# Mutating an antibody Fv against ribosomal protein uL29

The target is large ribosomal subunit protein uL29 from Methylococcus capsulatus.

Target sequence: MMKASELRAKQVEELKSTLMDLHREAFSLRMQKATGQLSHFHRIRAVRRDIARVNMVLAEKGGKV

Starting Fv, numbered sequentially along each chain: VH: QVQLVQSGAEVKKPGSSVKVSCKASGGSLRYSAISWVRQAPGQGLEWMGWIRIFSGITNYAQKFQGRVIITADESSNTAYMELNSLKSEDTAVYYCAKHFYIFDSSGGQGYGTVFGIWGQGTMVTVSS VL: DIVLTQTPLSLPVSLGDQASISCRSSQSLVDSNGNNLLHWYLQKPGQSPKLLIYKASNRFSGVPDRFSGSGSGTDFTLKISRVEAEDLGVYFCSQTTQSPPYTFGAGTKLELK

The two are predicted to dock like this:
């Protein structure tokens, strides 16, 4: 799990790169889930929480459009 | 800043296997992908495969399919590359490299993978 | 596999010269958004490769503006407007079009005359 304090230390461009990594991970896990592996909900949920946290920190820094 | 530190040089006999480690410091590899790329002496670069650390999903170049095994240990922040059935032509420096995805104006349309951080390389010499 | 052909393989220069390196791809490197997924790396003697240019023409962080990339589709060029001593080494083009395998050109050695 990524901590907000660590994310707040990152610059906006680094946070955007982190968000892209998280979206790619979410896609990979959805593909694993399609093959019926039971532990996938736990990992999918972890990635979703981290996506939400990165987006929250981006909003705090004015990293929106 | 993430740094990648690889295990030390190895001398191997033909037919044996080698396992090279790539440990990150200064940041987590959890949601990263790591590629392995090799370079024979005086030669160019050859991509071997990648792993996504958290999911464990791999993709191997066809040339290495069946001989290479790329794994990761998220808790130790380390990726591994094992190459089996070694031949003299496998003598090379083996690099790990962290994938970077360059964010673009179209919302991060994901094919812009680049190798932004490289390990220092591990020389593997295969000789009788 | 996508083959990348670099020319020349060896490029002798004097400091201050302009240098030009070509990379040609066996197939188009344009993605669905119009991005050219061709990248340039420099490997200095005894060092790991380092990223210079991504997506044909974009300088990576910290790369001096004397480096420029151009081209599209299958034909790409890296130019150095005035070669400095720290620019010597081997230059590789690389492609990351949609699906592996990722491939590299054979390299161009930039060296002093």
């Amino acid at each position: 799990m990524m901590k907000a304090s660590e994310l707040r230390a990152k610059q906006v461009e680094e946070l955007k790169s982190t968000l892209m990594d998280l979206h790619r991970e979410a896609f990979s896990l959805r593909m694993q889930k399609a093959t019926g592996q039971l532990s996938h909900f736990h990992r999918i949920r972890a990635v979703r929480r981290d996506i939400a946290r990165v987006n929250m920190v981006l909003a705090e820094k004015g990293g929106k459009v | 800043q993430v740094q990648l530190v690889q295990s030390g040089a190895e001398v191997k006999k033909p037919g044996s296997s080698v396992k090279v480690s790539c440990k990150a410091s200064g940041g987590s590899l959890r949601y990263s992908a790591i590629s392995w790329v090799r370079q024979a002496p005086g030669q160019g670069l050859e991509w071997m495969g990648w792993i996504r650390i958290f999911s464990g999903i791999t993709n191997y170049a066809q040339k290495f399919q069946g001989r290479v095994i790329i794994t990761a240990d998220e808790s130790s922040n380390t990726a591994y590359m094992e190459l089996n059935s070694l031949k003299s032509e496998d003598t090379a420096v083996y690099y790990c490299a962290k994938h970077f995805y360059i964010f673009d104006s179209s919302g991060g349309q994901g094919y812009g993978t680049v190798f932004g951080i490289w390990g220092q390389g591990t020389m593997v010499t295969v000789s009788s | 596999d996508i083959v990348l052909t670099q020319t020349p393989l060896s490029l002798p220069v004097s400091l201050g010269d302009q240098a030009s390196i070509s990379c040609r791809s066996s197939q188009s490197l344009v993605d669905s958004n119009g991005n050219n997924l061709l990248h340039w790396y420099l490997q200095k003697p005894g060092q790991s490769p380092k990223l210079l240019i991504y997506k044909a023409s974009n300088r990576f962080s910290g790369v001096p503006d004397r480096f420029s990339g151009s081209g599209s589709g299958t034909d790409f060029t890296l130019k150095i407007s005035r070669v400095e001593a720290e620019d010597l080494g081997v230059y590789f083009c690389s492609q990351t079009t949609q699906s592996p395998p990722y491939t590299f050109g054979a390299g161009t050695k930039l060296e002093l005359k």

All structures here are computed, so every effect on binding is a prediction rather than a measurement.

## VH F54W

In terms of predicted binding, VH F54W is a step backward from the starting design, our first reference. The mutation enlarges an aromatic side chain in CDR-H2. Neither design settles into a reliable pose, so no contact explains the loss.

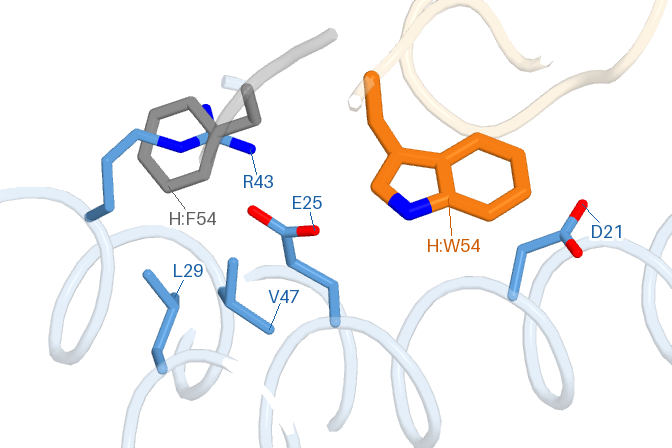
VH F54W near target D21, E25, L29, R43 and V47, with the old side chain in gray, the new one in orange and target residues in blue. These views use one predicted model apiece and draw its polar contacts as dashes; a bond that most other predictions lack is treated as absent in the text.

## VH R30V

When you put VH R30V into the binder, predicted affinity holds about level. A long, positive side chain in CDR-H1 becomes short and hydrophobic. The placement on the target remains uncertain, and the charge makes no evident difference.

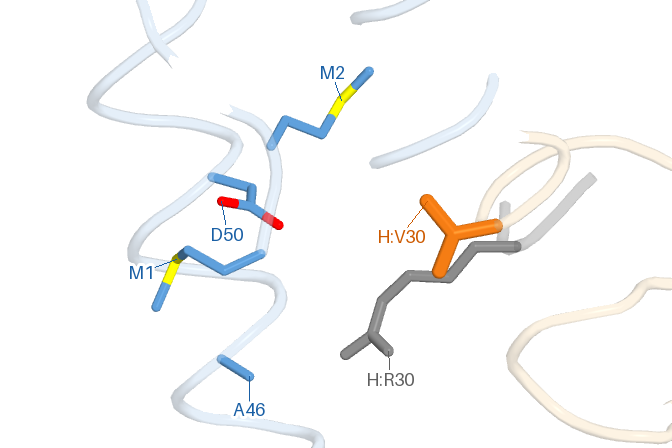
VH R30V with target M1, M2, A46 and D50.

## VH R30K

The VH R30K mutant is predicted to bind about as tightly as the reference. Lysine keeps the charge, but again no dependable pose emerges. Since valine does equally well, this position seems not to be what limits the starting design.

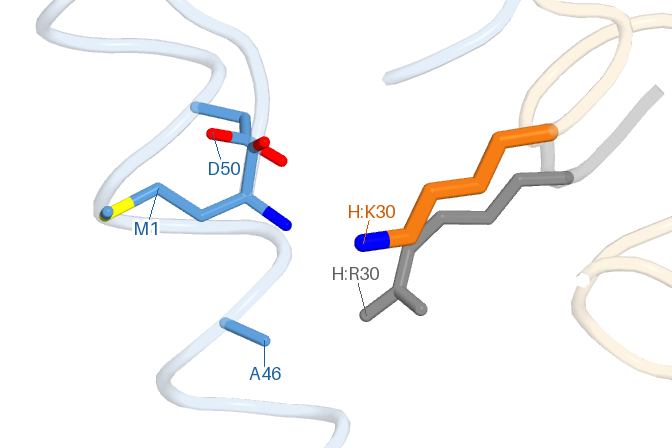
VH R30K with target M1, A46 and D50.

## VH Y101F

With VH Y101F, the modelled interaction is essentially unaffected. This CDR-H3 residue keeps its ring and loses its hydroxyl. With both poses uncertain, we learn little about what the hydroxyl could do in a well-formed interface.

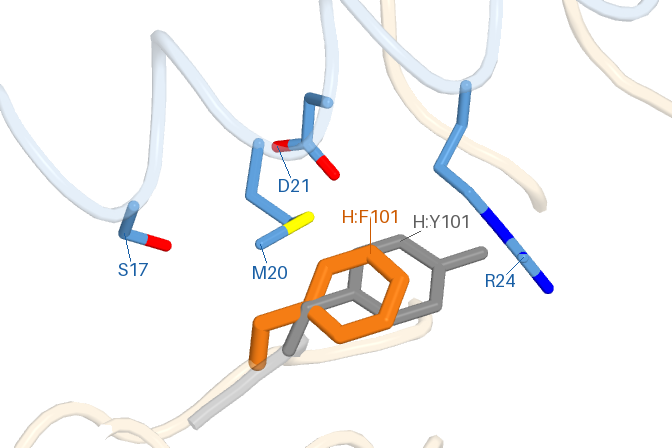
VH Y101F with target S17, M20, D21 and R24.

## VH S55T

Swapping in VH S55T is expected to leave a weaker binder. Threonine adds a methyl branch close to the CDR-H2 backbone and keeps the hydroxyl. There are no trustworthy contacts, before or after, to account for the drop.

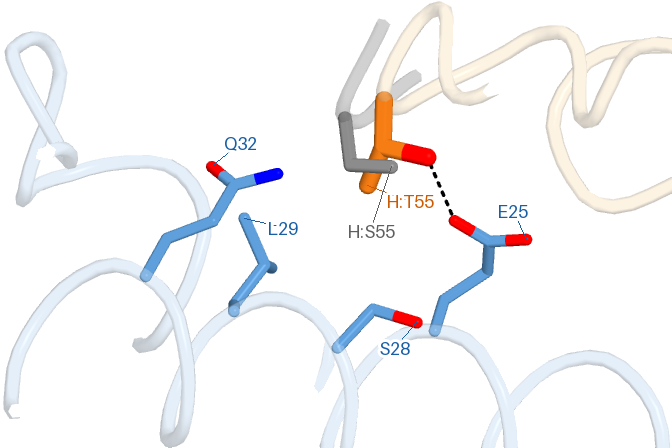
VH S55T with target E25, S28, L29 and Q32.

## VH R52T + G110N

As far as predicted binding goes, VH R52T + G110N is detrimental. CDR-H2 loses a positive charge and CDR-H3 a flexible glycine. The pose stays unresolved, and we cannot divide the loss between the mutations.

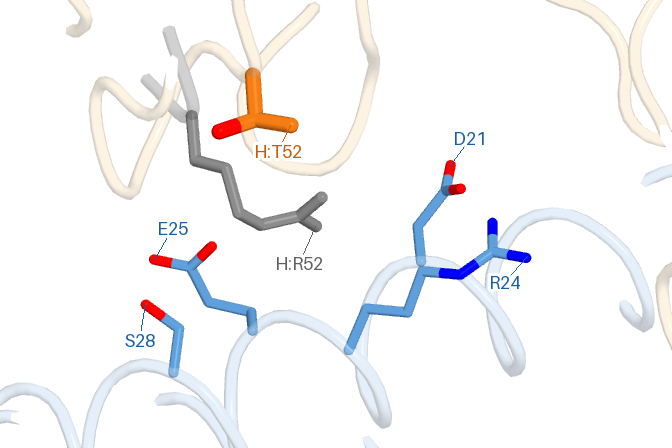
VH R52T with target D21, R24, E25 and S28.

## VH S55L

VH S55L is a large improvement in predicted binding, and this mutant becomes the reference. Where the serine design has no clear placement, the Fv now docks convincingly, with VH L55 against target L29.

Leucine offers a nonpolar surface that reaches farther than serine or threonine. A reasonable inference is that covering the hydrophobic side chain on the target helix helps anchor CDR-H2.

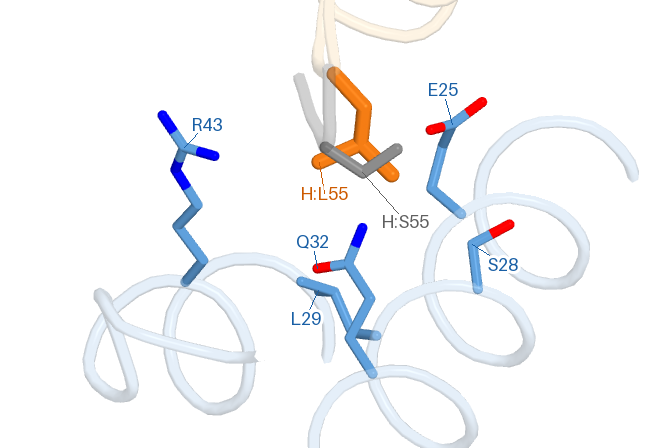
VH S55L with target E25, S28, L29, Q32 and R43.

## VH G27I + L55F

When you introduce VH G27I + L55F, predicted affinity falls sharply. In the reference, VH G27 in CDR-H1 only grazes target E6, while VH L55 rests on target L29. The mutant has no reliable pose.

A rigid phenyl ring may fit poorly where leucine sits, or isoleucine may restrict a loop that glycine leaves flexible. The pair does not tell us which.

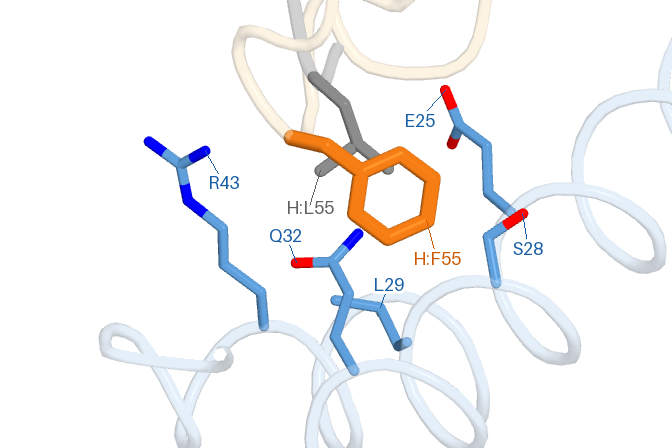
VH L55F with target E25, S28, L29, Q32 and R43.

## VH R52S

The VH R52S mutant is predicted to bind far less tightly than the reference. VH R52 forms a salt bridge with target E25, hydrogen-bonds to target S28 and lies against target R24, despite their like charges. With serine, the defined pose disappears.

Serine has neither the reach nor the charge for this job. Arginine's favorable contacts apparently outweigh the nearby repulsion, which also fits the earlier loss with VH R52T + G110N.

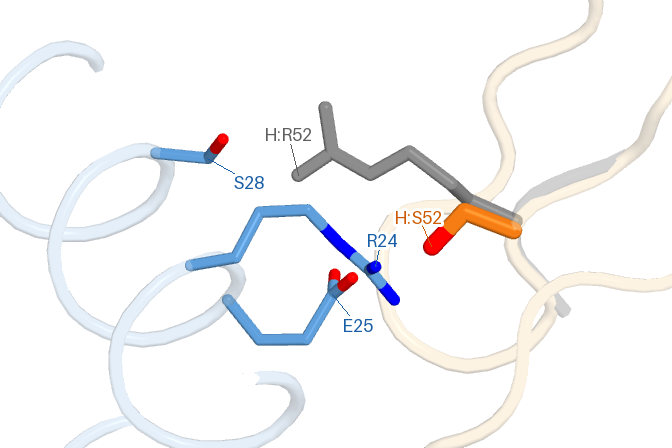
VH R52S, laid onto the earlier design's pose, with target R24, E25 and S28.

## VH F54A + I117L

With VH F54A + I117L, the modelled interaction is strongly disfavored. VH F54 packs against target V47 and the side chains of target E25 and R43, whereas VH I117 in CDR-H3 makes no lasting contact. The mutant no longer docks reliably.

Removing the ring is the likelier cause, though this pair does not isolate it. Note that charged residues have nonpolar stems, on which a ring can pack.

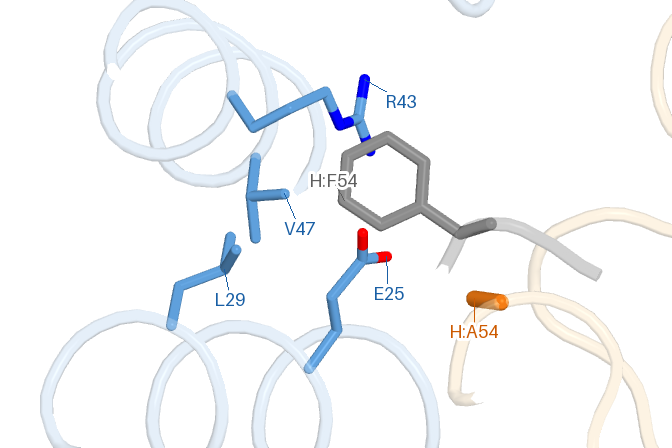
VH F54A with target E25, L29, R43 and V47.

## VH Y31F

Swapping in VH Y31F is expected to leave a much weaker binder. In CDR-H1, VH Y31 packs against target M2, L22 and D50. Its side chain hydrogen-bonds to target D50 and its backbone to target R24. With phenylalanine, the model finds no secure placement.

Only the hydroxyl is removed, so its bond to the carboxylate is probably central. Without it, a nonpolar ring would sit against a charge and offer it no partner.

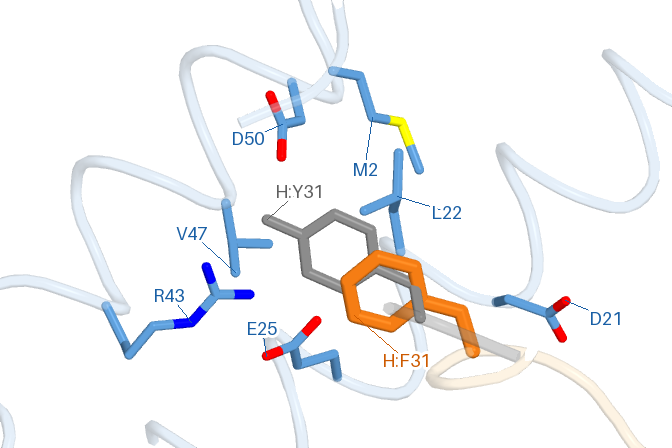
VH Y31F with target M2, D21, L22, E25, R43, V47 and D50.

## VH G108Y + VL F60Y

As far as predicted binding goes, VH G108Y + VL F60Y is beneficial, and both mutations pass into the reference. Neither position, in CDR-H3 and CDR-L2 respectively, touches the target consistently before or after. Elsewhere, VH L55 gains packing against target R43.

The effect may be indirect, perhaps through loop shape, and neither mutation can be credited alone.

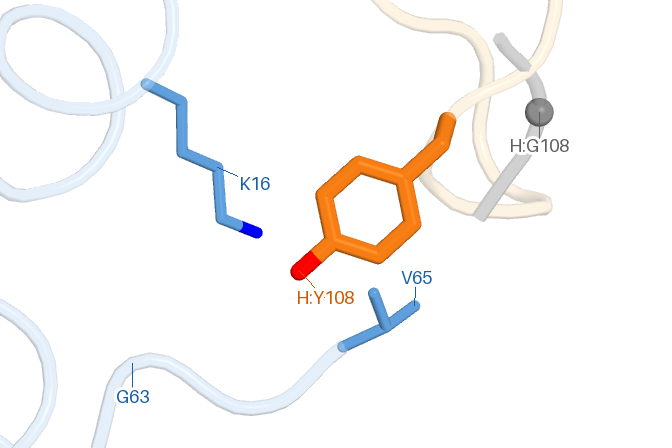
VH G108Y with target K16, G63 and V65.

## VH F54S

In terms of predicted binding, VH F54S is a large step backward. Small, polar serine replaces the ring that lies on target E25, R43 and V47, and the pose becomes unreliable. This single mutation shows that the position matters in its own right, probably because serine leaves that surface uncovered.

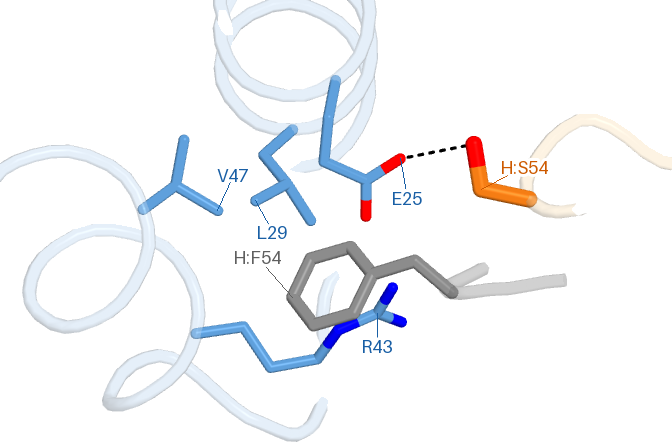
VH F54S with target E25, L29, R43 and V47.

## VH G27Y + Y101H

When you put in VH G27Y + Y101H, predicted affinity stays about the same, so the reference stands. VH Y27 packs on target K10 and hydrogen-bonds to target T18, where glycine merely brushes target E6.

In the reference, VH Y101 packs on target M20 and D21 and hydrogen-bonds to target R24. Histidine instead packs on target S17 and M20 and hydrogen-bonds to target D21. Both keep a backbone hydrogen bond to target S17. Meanwhile, VH L55 loses its contact with target R43. Gains and losses may cancel: new contacts need not mean a better design.

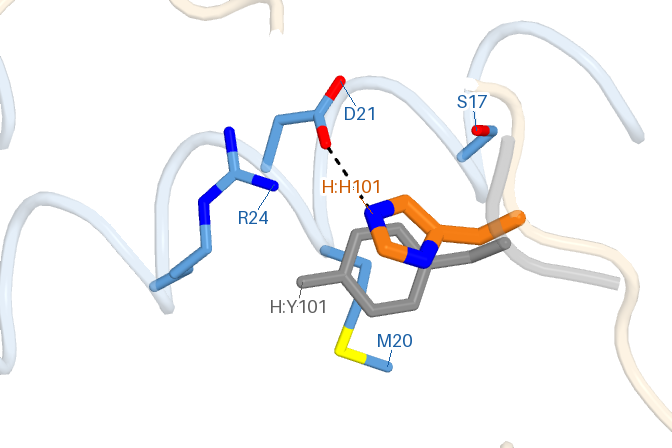
VH Y101H with target S17, M20, D21 and R24.

## VH L55T

The VH L55T mutant is predicted to bind much less tightly than the reference. Leucine packs on target L29 and R43, while threonine leaves the complex without a dependable pose. Like the original serine, it is probably too short and polar to cover target L29.

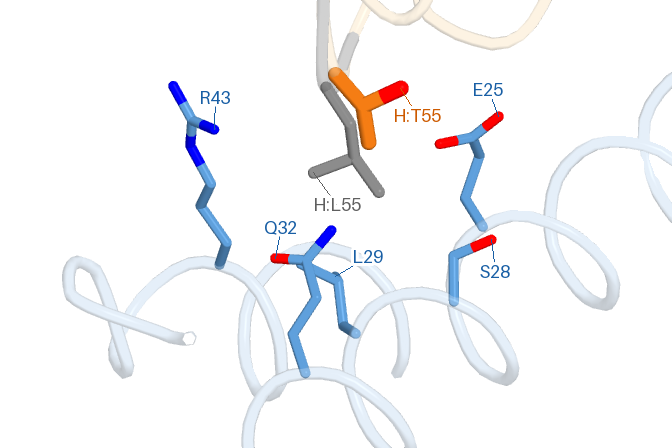
VH L55T with target E25, S28, L29, Q32 and R43.

## VH G112A

With VH G112A, the modelled interaction is favored, and the mutant becomes the reference. Neither residue at this CDR-H3 position makes steady contact with the target, so contacts do not explain the gain. Alanine allows fewer backbone conformations than glycine and may steady the loop.

VH L55 also loses its packing on target R43, which suggests that this contact is dispensable.

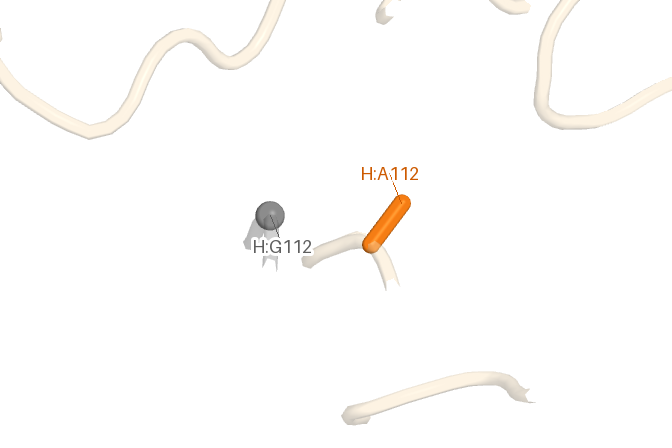
VH G112A, with no target residue close enough to be drawn.

## VH F54V

Swapping in VH F54V is expected to leave a far weaker binder. The ring's packing on target E25, R43 and V47 gives way to an uncertain pose. Valine is hydrophobic, so that property alone is evidently insufficient.

Serine and valine both do badly here, as does alanine in a pair, and larger tryptophan sets back the starting design. Together they suggest a site suited to the size and shape of phenylalanine.

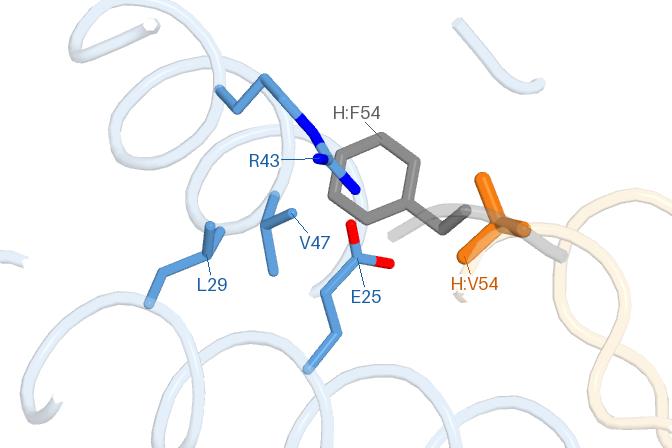
VH F54V with target E25, L29, R43 and V47.

## VH S28M

As far as predicted binding goes, VH S28M is roughly neutral, and the reference is unchanged. Serine and methionine at this CDR-H1 position both just skim target E6. The longer side chain appears to find nothing to pack against.

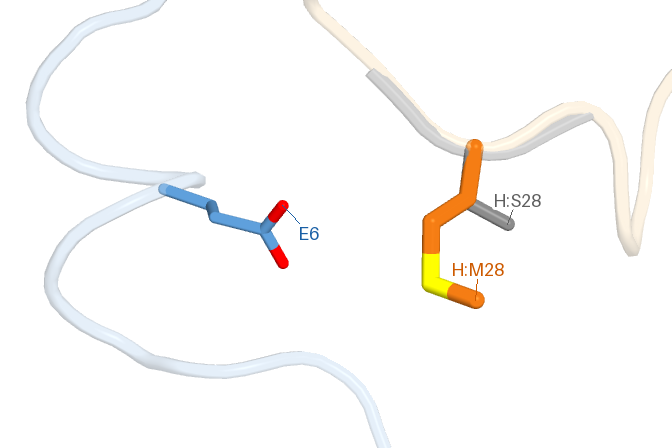
VH S28M with target E6.

## VH S55L + G108Y + G112A + VL F60Y

The best design overall carries these four mutations. It is predicted to bind far better than the starting Fv, and its modelled interface is well defined.

Final sequence: VH: QVQLVQSGAEVKKPGSSVKVSCKASGGSLRYSAISWVRQAPGQGLEWMGWIRIFLGITNYAQKFQGRVIITADESSNTAYMELNSLKSEDTAVYYCAKHFYIFDSSGYQGYATVFGIWGQGTMVTVSS VL: DIVLTQTPLSLPVSLGDQASISCRSSQSLVDSNGNNLLHWYLQKPGQSPKLLIYKASNRYSGVPDRFSGSGSGTDFTLKISRVEAEDLGVYFCSQTTQSPPYTFGAGTKLELK

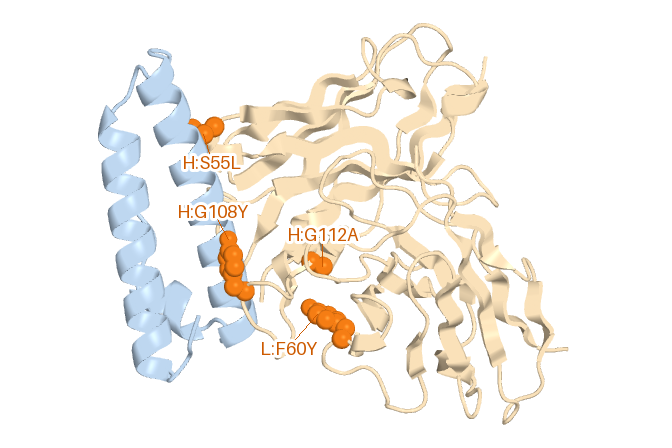
The whole final complex, with the target in pale blue, the binder in pale orange and the side chains that differ from the start as orange spheres.

## What the target wants

The predictions favor a binder that engages a mostly helical surface through all the VH CDRs. In CDR-H2, they favor arginine at VH 52 to pair with target E25 and hydrogen-bond to target S28 and the backbone of target R24. VH 54 is best as phenylalanine, lying over target E25, R43 and V47, and VH 55 as leucine, covering target L29. In CDR-H1, VH 31 calls for tyrosine, which packs on target M2, L22 and V47 and offers its hydroxyl to target D50.

CDR-H3 gathers aromatic rings around target M20: VH Y101, F103, Y111 and, in the final model, Y108. VH Y101 also hydrogen-bonds to target S17 and R24, and VH F103 packs on target K16. Alanine is preferred to glycine at VH 112, although it makes no steady contact.

The predictions argue against shortening VH R52, shrinking or enlarging VH F54, placing a small polar residue at VH 55 and removing the hydroxyl of VH Y31. The substitutions tried at VH 28 and VH 30 offer no predicted gain, although VH 30 is tested only in a design with an uncertain pose.